# Minibinder against a Rothia prephenate/arogenate dehydrogenase domain-containing protein

Target sequence: MVCEHEEVAPEAVRLARGLGQDLGGIVTFLDPAEHDETVALISHVPQVMSSLLASRLRDTPLEALGLAGQGLRDTTRIAASAPGMWVQILAANAASVVRTLYGVRADLDRLIGTLEDPTADGARLDIAQLMSEGNAGVARIPRQARRLPEGLQRAHRARGRHPGADRPPCSPRSGSSA

Starting binder: SSYFLVLSLFSLILRFLVRAVNNDDASAFDEILDFLAVMYEETDDPEDRRLIRRLIRRIREIKREFKRKRRRRRRR

A model of the two together, with the target as the first chain:
Amino acid sequence: MVCEHEEVAPEAVRLARGLGQDLGGIVTFLDPAEHDETVALISHVPQVMSSLLASRLRDTPLEALGLAGQGLRDTTRIAASAPGMWVQILAANAASVVRTLYGVRADLDRLIGTLEDPTADGARLDIAQLMSEGNAGVARIPRQARRLPEGLQRAHRARGRHPGADRPPCSPRSGSSA
Amino acid sequence: SSYFLVLSLFSLILRFLVRAVNNDDASAFDEILDFLAVMYEETDDPEDRRLIRRLIRRIREIKREFKRKRRRRRRR
């Protein structure tokens, strides 16, 4: 069932299921509220956060922008998306997006308060906990593994990337990974 | 990527489908088709463009079926 809203007619459910099947079954399979919360977290809010950060660059001198490293490039990359598309997407899922943004805002507000006096008791622990929680969250994202042909193990490489991609690469973890 | 693009859009598409059915209003399909046409023109990735075309085609088919059912109900 793609949609479980109580006011949705059975015809709308049938049309949505047919569309999901036509797209290869990639639309599954959470109830509608879980779907909306999921895409708010994994797609919509990332777009918003990227756009919010990128908007601060509007008045930044070009010389300063020339110093940008990979961190800024990575976090603002998707902000170049078409604005008209995102207006429609965000409006269609506003409740879930707002709910997710409240969590991000609460954490941001707490960080801002901490950074206004970083020498206060507990301030450095609070910053460390924020960073540790982010690391824990990222670690849960599945890696896209490709099954290798049976006679191949190995090599290579290299490129299951974590933050810090600017430093020289180390050997990849043994075994297969992407 | 194409998979991420479809996930991002599906909440929007579902809401238009629900609106068309609940309001008995085929014009909701025209709104999402107009949006997808603009999105197609603004997307450069060939895989994403193919996926958007497939989506447009399927929504047009759904619209035709939706209008056919309305005519059948009215003939009674």

All structures were predicted by computation, and all outcomes were computed from their interfaces rather than measured.

## Helices 1 and 2

The first candidate carried Y3F and L12Y, both in binder helix 1. The starting design had no reliable placement on the target, so neither old residue had known partners. The variant's predicted binding was about as strong as the start's. It also lacked a settled placement, and the start remained the parent.

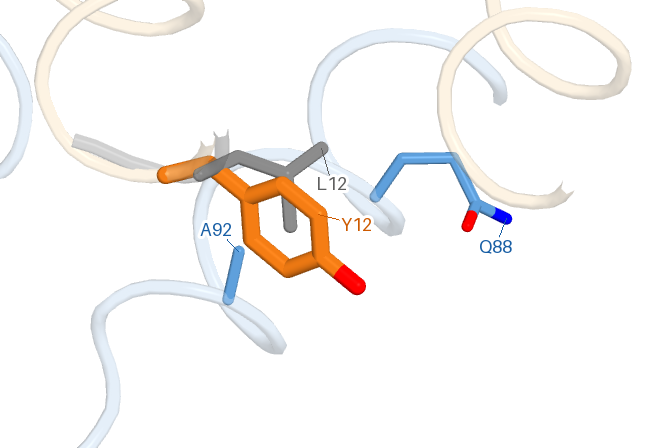
L12Y near target Gln88 and Ala92, with the old side chain gray, the new one orange and target residues blue. Dashes in these pictures mark polar contacts in a single prediction; the text goes by what most predictions agree on, which may be fewer bonds.

The next candidate combined L7M, S8N and V18S in helix 1 with F35I in helix 2, again without known contacts to lose. The interface was predicted to bind better, and this became the parent. Binder Met7 lay against target Val39, and Ile35 against target Gln88. Asn8 hydrogen-bonded to target Ser43 and touched Ile89, while Ser18 bonded to the target's Ala9 backbone. These polar anchors may have helped fix the helix in place, though no substitution was tested alone.

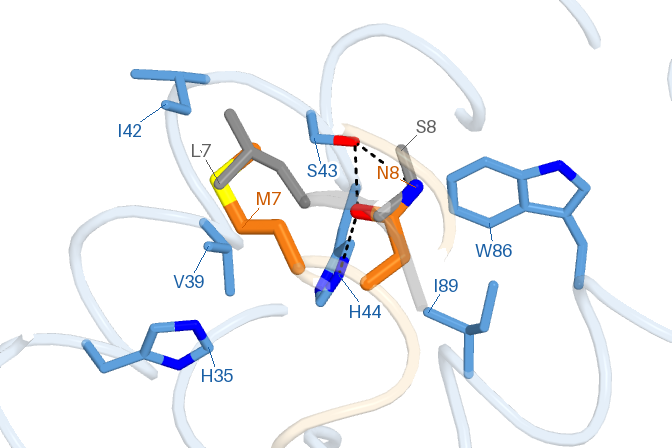
S8N and L7M with target His35, Val39, Ser43 and Ile89.

Y3M, V6E, M7F and L14F followed. Binder Tyr3 had grazed target Gly24, Val6 had met Leu23, Met7 had met Val39, and Leu14 had nestled among Val8, Ala12, Val13 and Pro32. Predicted affinity fell far below the parent's. The binding mode became uncertain, perhaps because a charge faced a leucine or the rings crowded close-fitting sites.

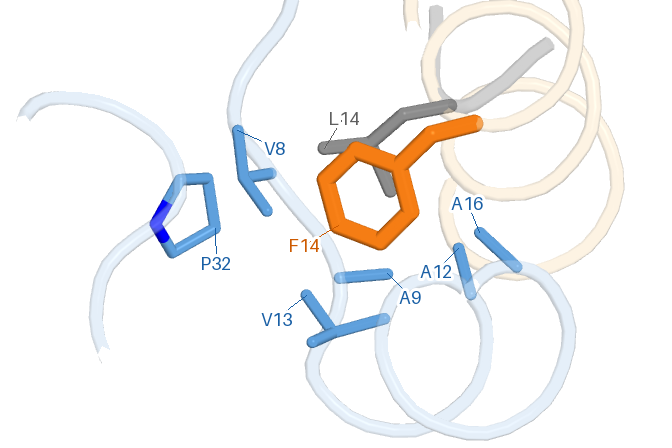
L14F laid onto the parent's pose, among target Val8, Ala12, Val13 and Pro32.

F4L and L12M replaced binder Phe4, which had no consistent partner, and Leu12, which rested on target Ala92. The computed consequence was roughly preserved binding, and the parent stayed. Leu4 found no regular partner and Met12 kept Ala92, suggesting little changed locally. Binder Glu42 gained a hydrogen bond to the target's Gly84 backbone, while binder Ile62 lost target Leu15.

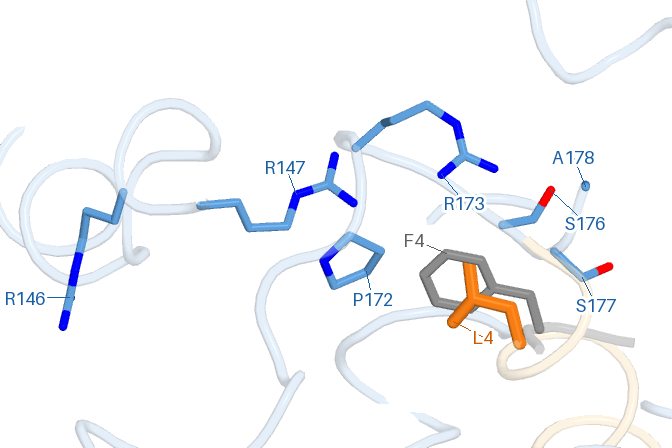
F4L with target Arg146, Arg147, Pro172 and Arg173.

## Contacts across the three helices

Another candidate carried I13T, L17H, E42D and L51I. Binder Ile13 had brushed target Leu19, and Leu17 had covered Ala12, Leu15 and Ala16. Glu42 had lightly met target Ala82, Gly84 and Met85, and Leu51 in helix 3 had touched Leu23. The variant's predicted hold was far weaker than the parent's. No dependable placement remained, possibly because threonine and histidine brought polarity to a greasy surface.

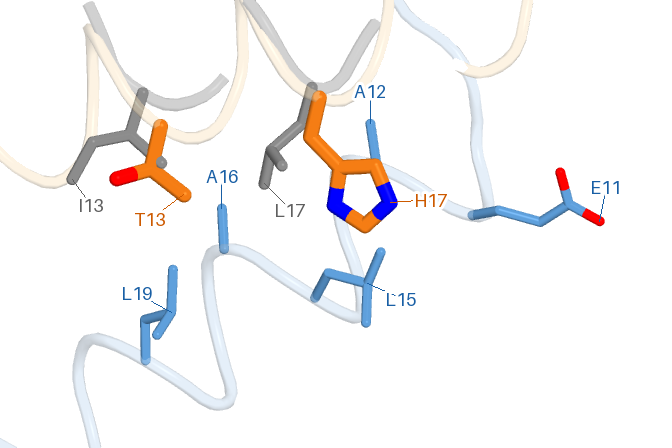
L17H and I13T laid onto the parent's pose, beside target Ala12, Leu15, Ala16 and Leu19.

R15Q, V21T, I35V and I62T came next. Binder Arg15 had contacted target Ala92; Val21, Ala9 and Glu11; Ile35, Gln88; and Ile62, Leu15 and Leu19. The modelled interface bound worse. Its geometry was unresolved, but shorter or more polar side chains plausibly thinned the nonpolar contact.

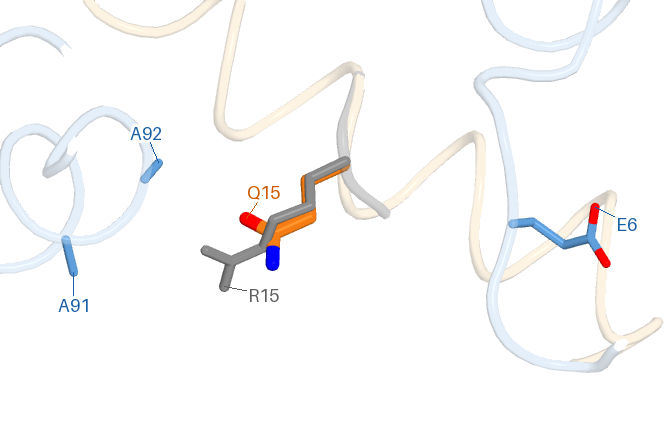
R15Q with target Glu6, Ala91 and Ala92.

Y3D and F10T removed two binder rings: Tyr3 had skimmed target Gly24, and Phe10 had lain against Ala16, Arg17 and His35. Expected affinity was lowered. The variant had no clear docking position, and threonine may have been too small and polar to cover Phe10's site.

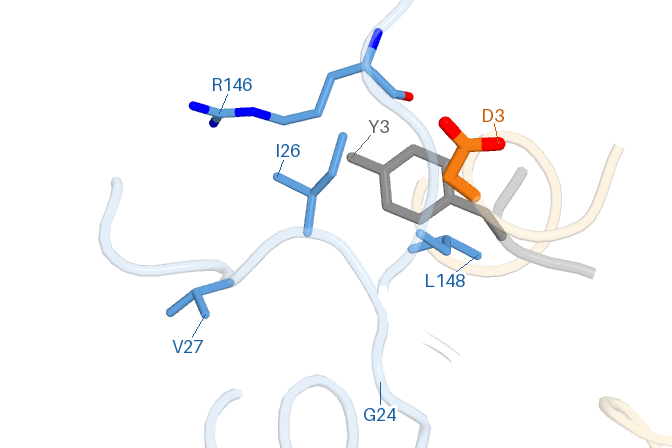
Y3D near target Gly24, Ile26 and Val27.

F10L, L17I, M39R and L51F changed every helix. Binder Phe10 and Leu17 had flanked target Ala16, Met39 had touched Met85 and Gln88, and Leu51 had met Leu23. The predicted result was greatly weakened binding. The placement became unreliable. A charge beside target Met85 could have been costly, as could the altered hydrophobic shapes.

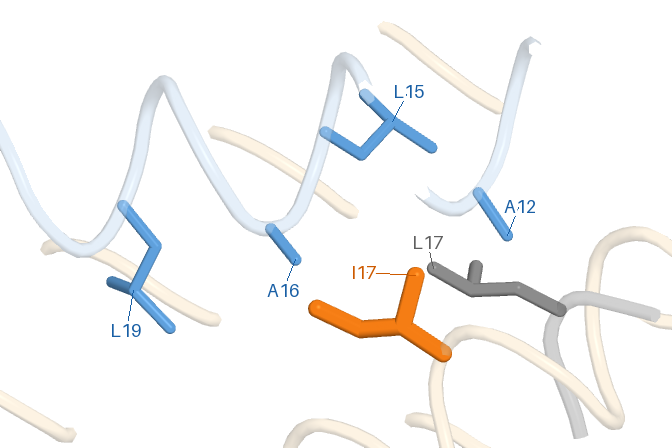
L17I with target Ala12, Leu15, Ala16 and Leu19.

L14Y and R58E altered binder Leu14, in its nonpolar pocket, and Arg58, which touched target Leu19 and formed a salt bridge with Asp22. The variant's computed grip was weaker than the parent's. With no firm pose, the reasons were conjectural: glutamate would repel Asp22, and tyrosine might overfill the pocket.

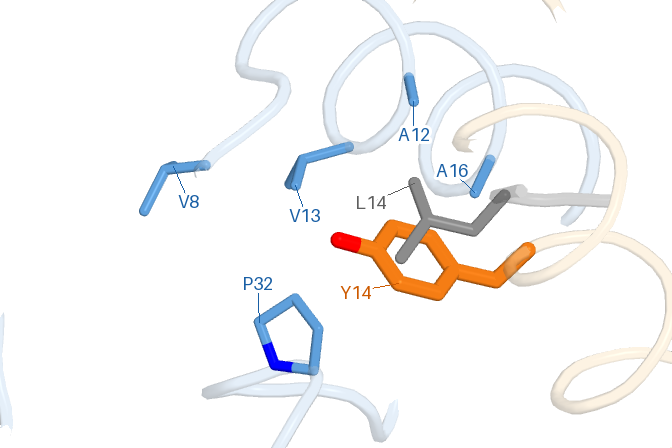
L14Y among target Val8, Ala12, Val13 and Pro32.

R19N, M39W, E42I and R58F were tried together. Binder Arg19 had touched target Glu6, Met39 and Glu42 had bordered Met85, and Arg58 had paired with Asp22. The interface was predicted to bind far worse. It no longer took a definite form. Removing arginines near target acids may have contributed, along with tryptophan's bulk.

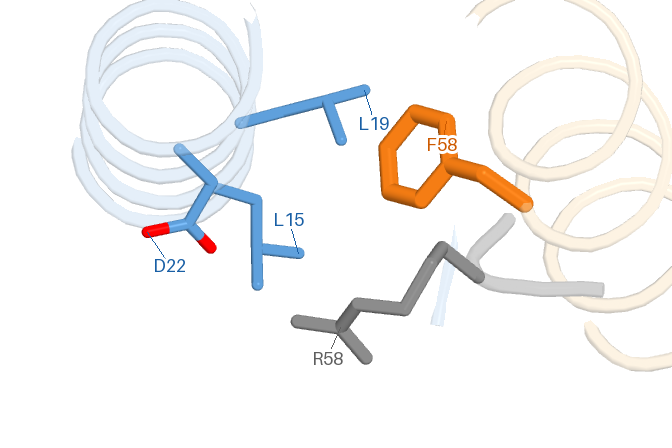
R58F beside target Leu15, Leu19 and Asp22.

The next candidate held M7F, S18L, V21R and I35T. Binder Met7 had met target Val39, Ser18 had bonded to the Ala9 backbone, Val21 had touched Ala9 and Glu11, and Ile35 had met Gln88. Modelled affinity dropped sharply. The binder's position was left in doubt. Leucine could not make serine's side-chain hydrogen bond, and Phe7 again appeared in a losing set, though neither was isolated.

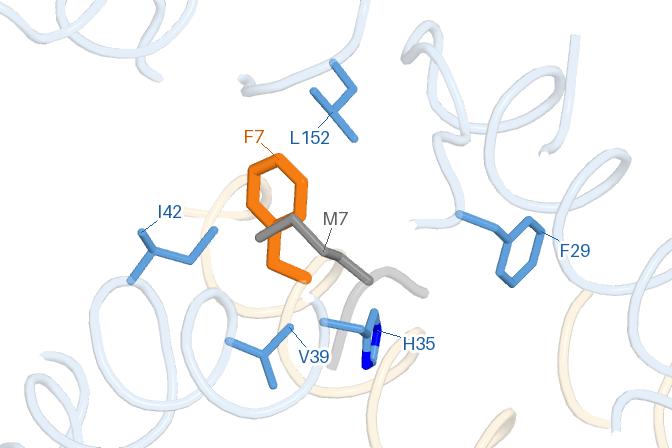
M7F with target Phe29, His35, Val39 and Ile42.

## Helix 1 and its surroundings

I13E and L14Q replaced binder Ile13, at the edge of target Leu19, and the pocket-filling Leu14. The computed consequence was much weaker binding. No trustworthy pose emerged, probably because polar groups shed water at a cost that a nonpolar surface cannot repay.

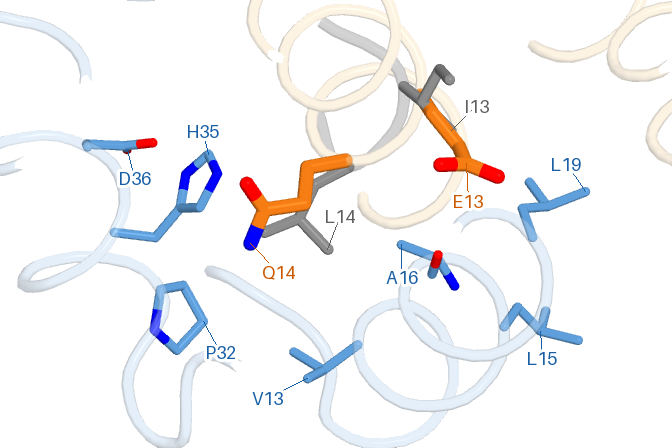
L14Q and I13E laid onto the parent's pose, near target Val13, Ala16, Leu19 and Pro32.

F4I and V21F changed binder Phe4, still without a regular partner, and Val21, beside target Ala9 and Glu11. The variant's predicted attachment was stronger, making it the new parent. Ile4 grazed target Ser43, while Phe21 lay against Glu11 and Leu15. Binder Ser18 gained target Val8, and binder Leu17 lost Leu15. The ring's longer reach toward Leu15 was a plausible benefit, although Ile4 may have shared the credit.

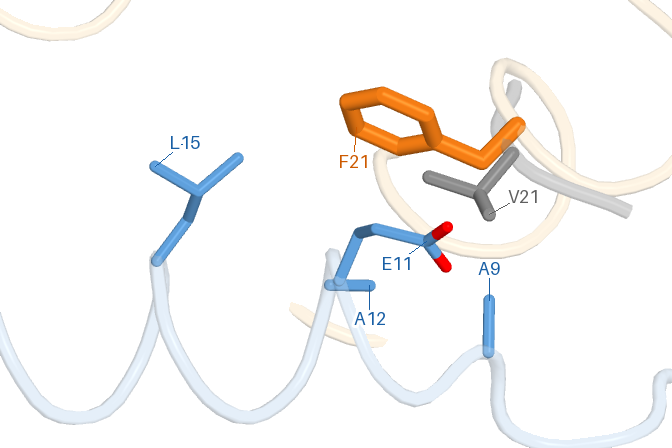
V21F with target Ala9, Glu11, Ala12 and Leu15.

Y3P and T43V followed. Binder Tyr3 had lightly touched target Gly24 and Gly25, while Thr43, in a loop, had no lasting contact. The modelled interface bound better, and both substitutions were carried forward. Pro3 still brushed Gly24, and Val43 just reached target Ala82 and Met85. Binder Glu42 now rested against target Pro83 and Gly84, and Phe21 added Ala12. Valine may have settled the loop against this nonpolar patch, and proline is often tolerated in a helix's first turn.

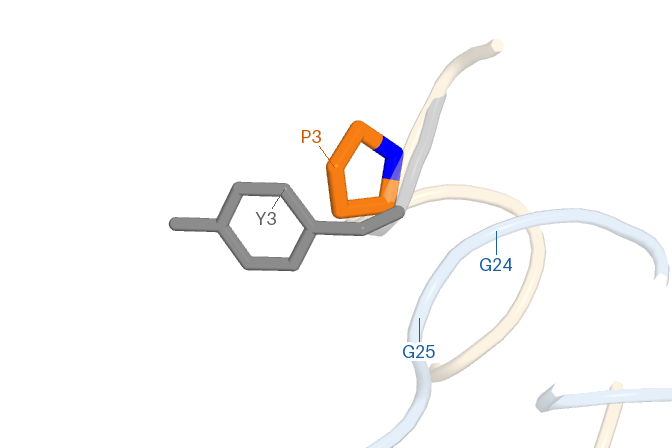
Y3P beside target Gly24 and Gly25.

L9V and F21M replaced binder Leu9, against target Ile89, and Phe21, across Glu11, Ala12 and Leu15. Predicted affinity was lower than the parent's. Val9 retained Ile89, but Met21 kept only Glu11 and Ala12. Binder Asn8 gained target Trp86 and lost a hydrogen bond to His44. Losing that bond or the Leu15 contact could have explained the decline.

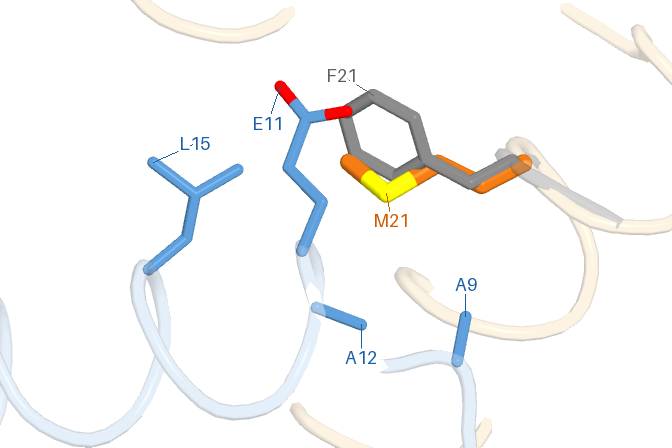
F21M with target Ala9, Glu11, Ala12 and Leu15.

V6L and F10M changed binder Val6, which only skimmed target Gly20 and Leu23, and Phe10, which now touched Ala16 and His35. The expected consequence was strengthened binding, and this candidate became the parent. Leu6 sat fully against Gly20, Leu23 and Ile26, while Met10 kept the ring's partners. Leucine's extra length probably filled a gap, though the substitutions were not separated. Binder Leu17 lost target Ala16, and Asn8 lost its bond to His44, suggesting that bond was dispensable.

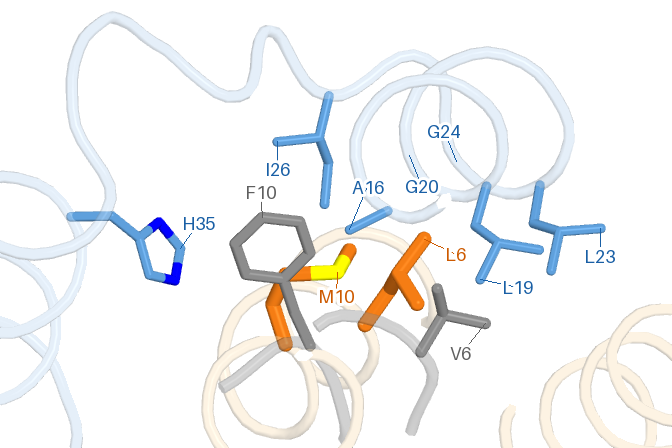
F10M and V6L with target Ala16, Gly20, Leu23, Ile26 and His35.

L12Y and F21Y introduced tyrosines at binder Leu12, against target Ala92, and Phe21, against Glu11 and Leu15. The variant's predicted hold was far weaker than the parent's. Tyr12 met Gln88 instead of Ala92, and Tyr21 kept the same partners. These contacts did not explain so large a drop, though a bulky Tyr12 or an unpaired hydroxyl might have contributed. L12Y's earlier neutral showing, in a design without a settled placement, said little about this site.

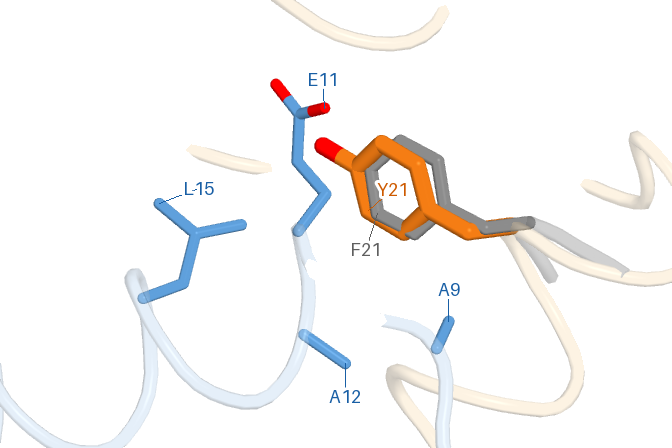
F21Y with target Ala9, Glu11, Ala12 and Leu15.

## The whole interface

The best design was the V6L/F10M candidate, which also carried Y3P, F4I, L7M, S8N, V18S, V21F, F35I and T43V. Its interface was modelled with confidence, and its predicted binding was far better than the start's.

Final binder: SSPILLMNLMSLILRFLSRAFNNDDASAFDEILDILAVMYEEVDDPEDRRLIRRLIRRIREIKREFKRKRRRRRRR

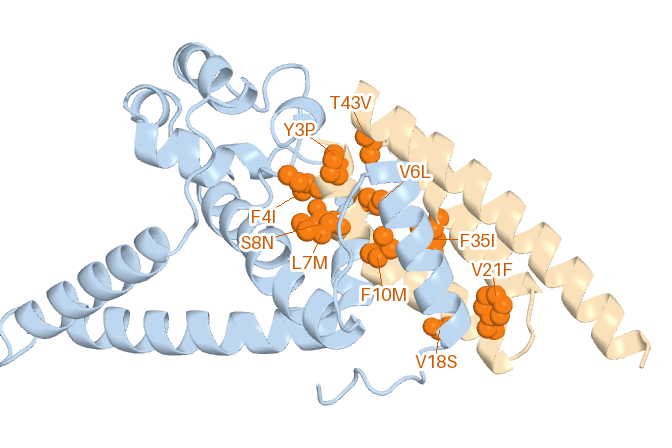
The final complex, with the target pale blue, the binder pale orange and side chains that differ from the start as orange spheres.

The predictions favored a largely hydrophobic helix 1: Leu6 against target Gly20, Leu23 and Ile26; Met7 against Val39 and Ile42; Met10 against Ala16 and His35; Leu14 among Val8, Ala12, Val13 and Pro32; and Phe21 reaching Leu15. Leu9 and Leu12 covered target Ile89 and Ala92. Small polar side chains supplied hydrogen bonds, from binder Asn8 to target Ser43, Ser11 to Asp36, and Ser18 to the Ala9 backbone.

On the flanks, the models favored nonpolar Ile35 and Met39 by target Gln88, with Glu42 bonding to the backbone of target Gly84 and Met85. Binder Leu51, Leu55 and Ile62 covered the target's Leu15, Leu19 and Leu23 strip, with positive Arg58 opposite Asp22.

Because substitutions came in groups, the cautions were tentative. The predictions disfavored sets that put polar side chains at binder positions 6, 10, 13, 14 or 17, placed rings at 7 or 14, paired tyrosines at 12 and 21, or removed the charge of Arg58.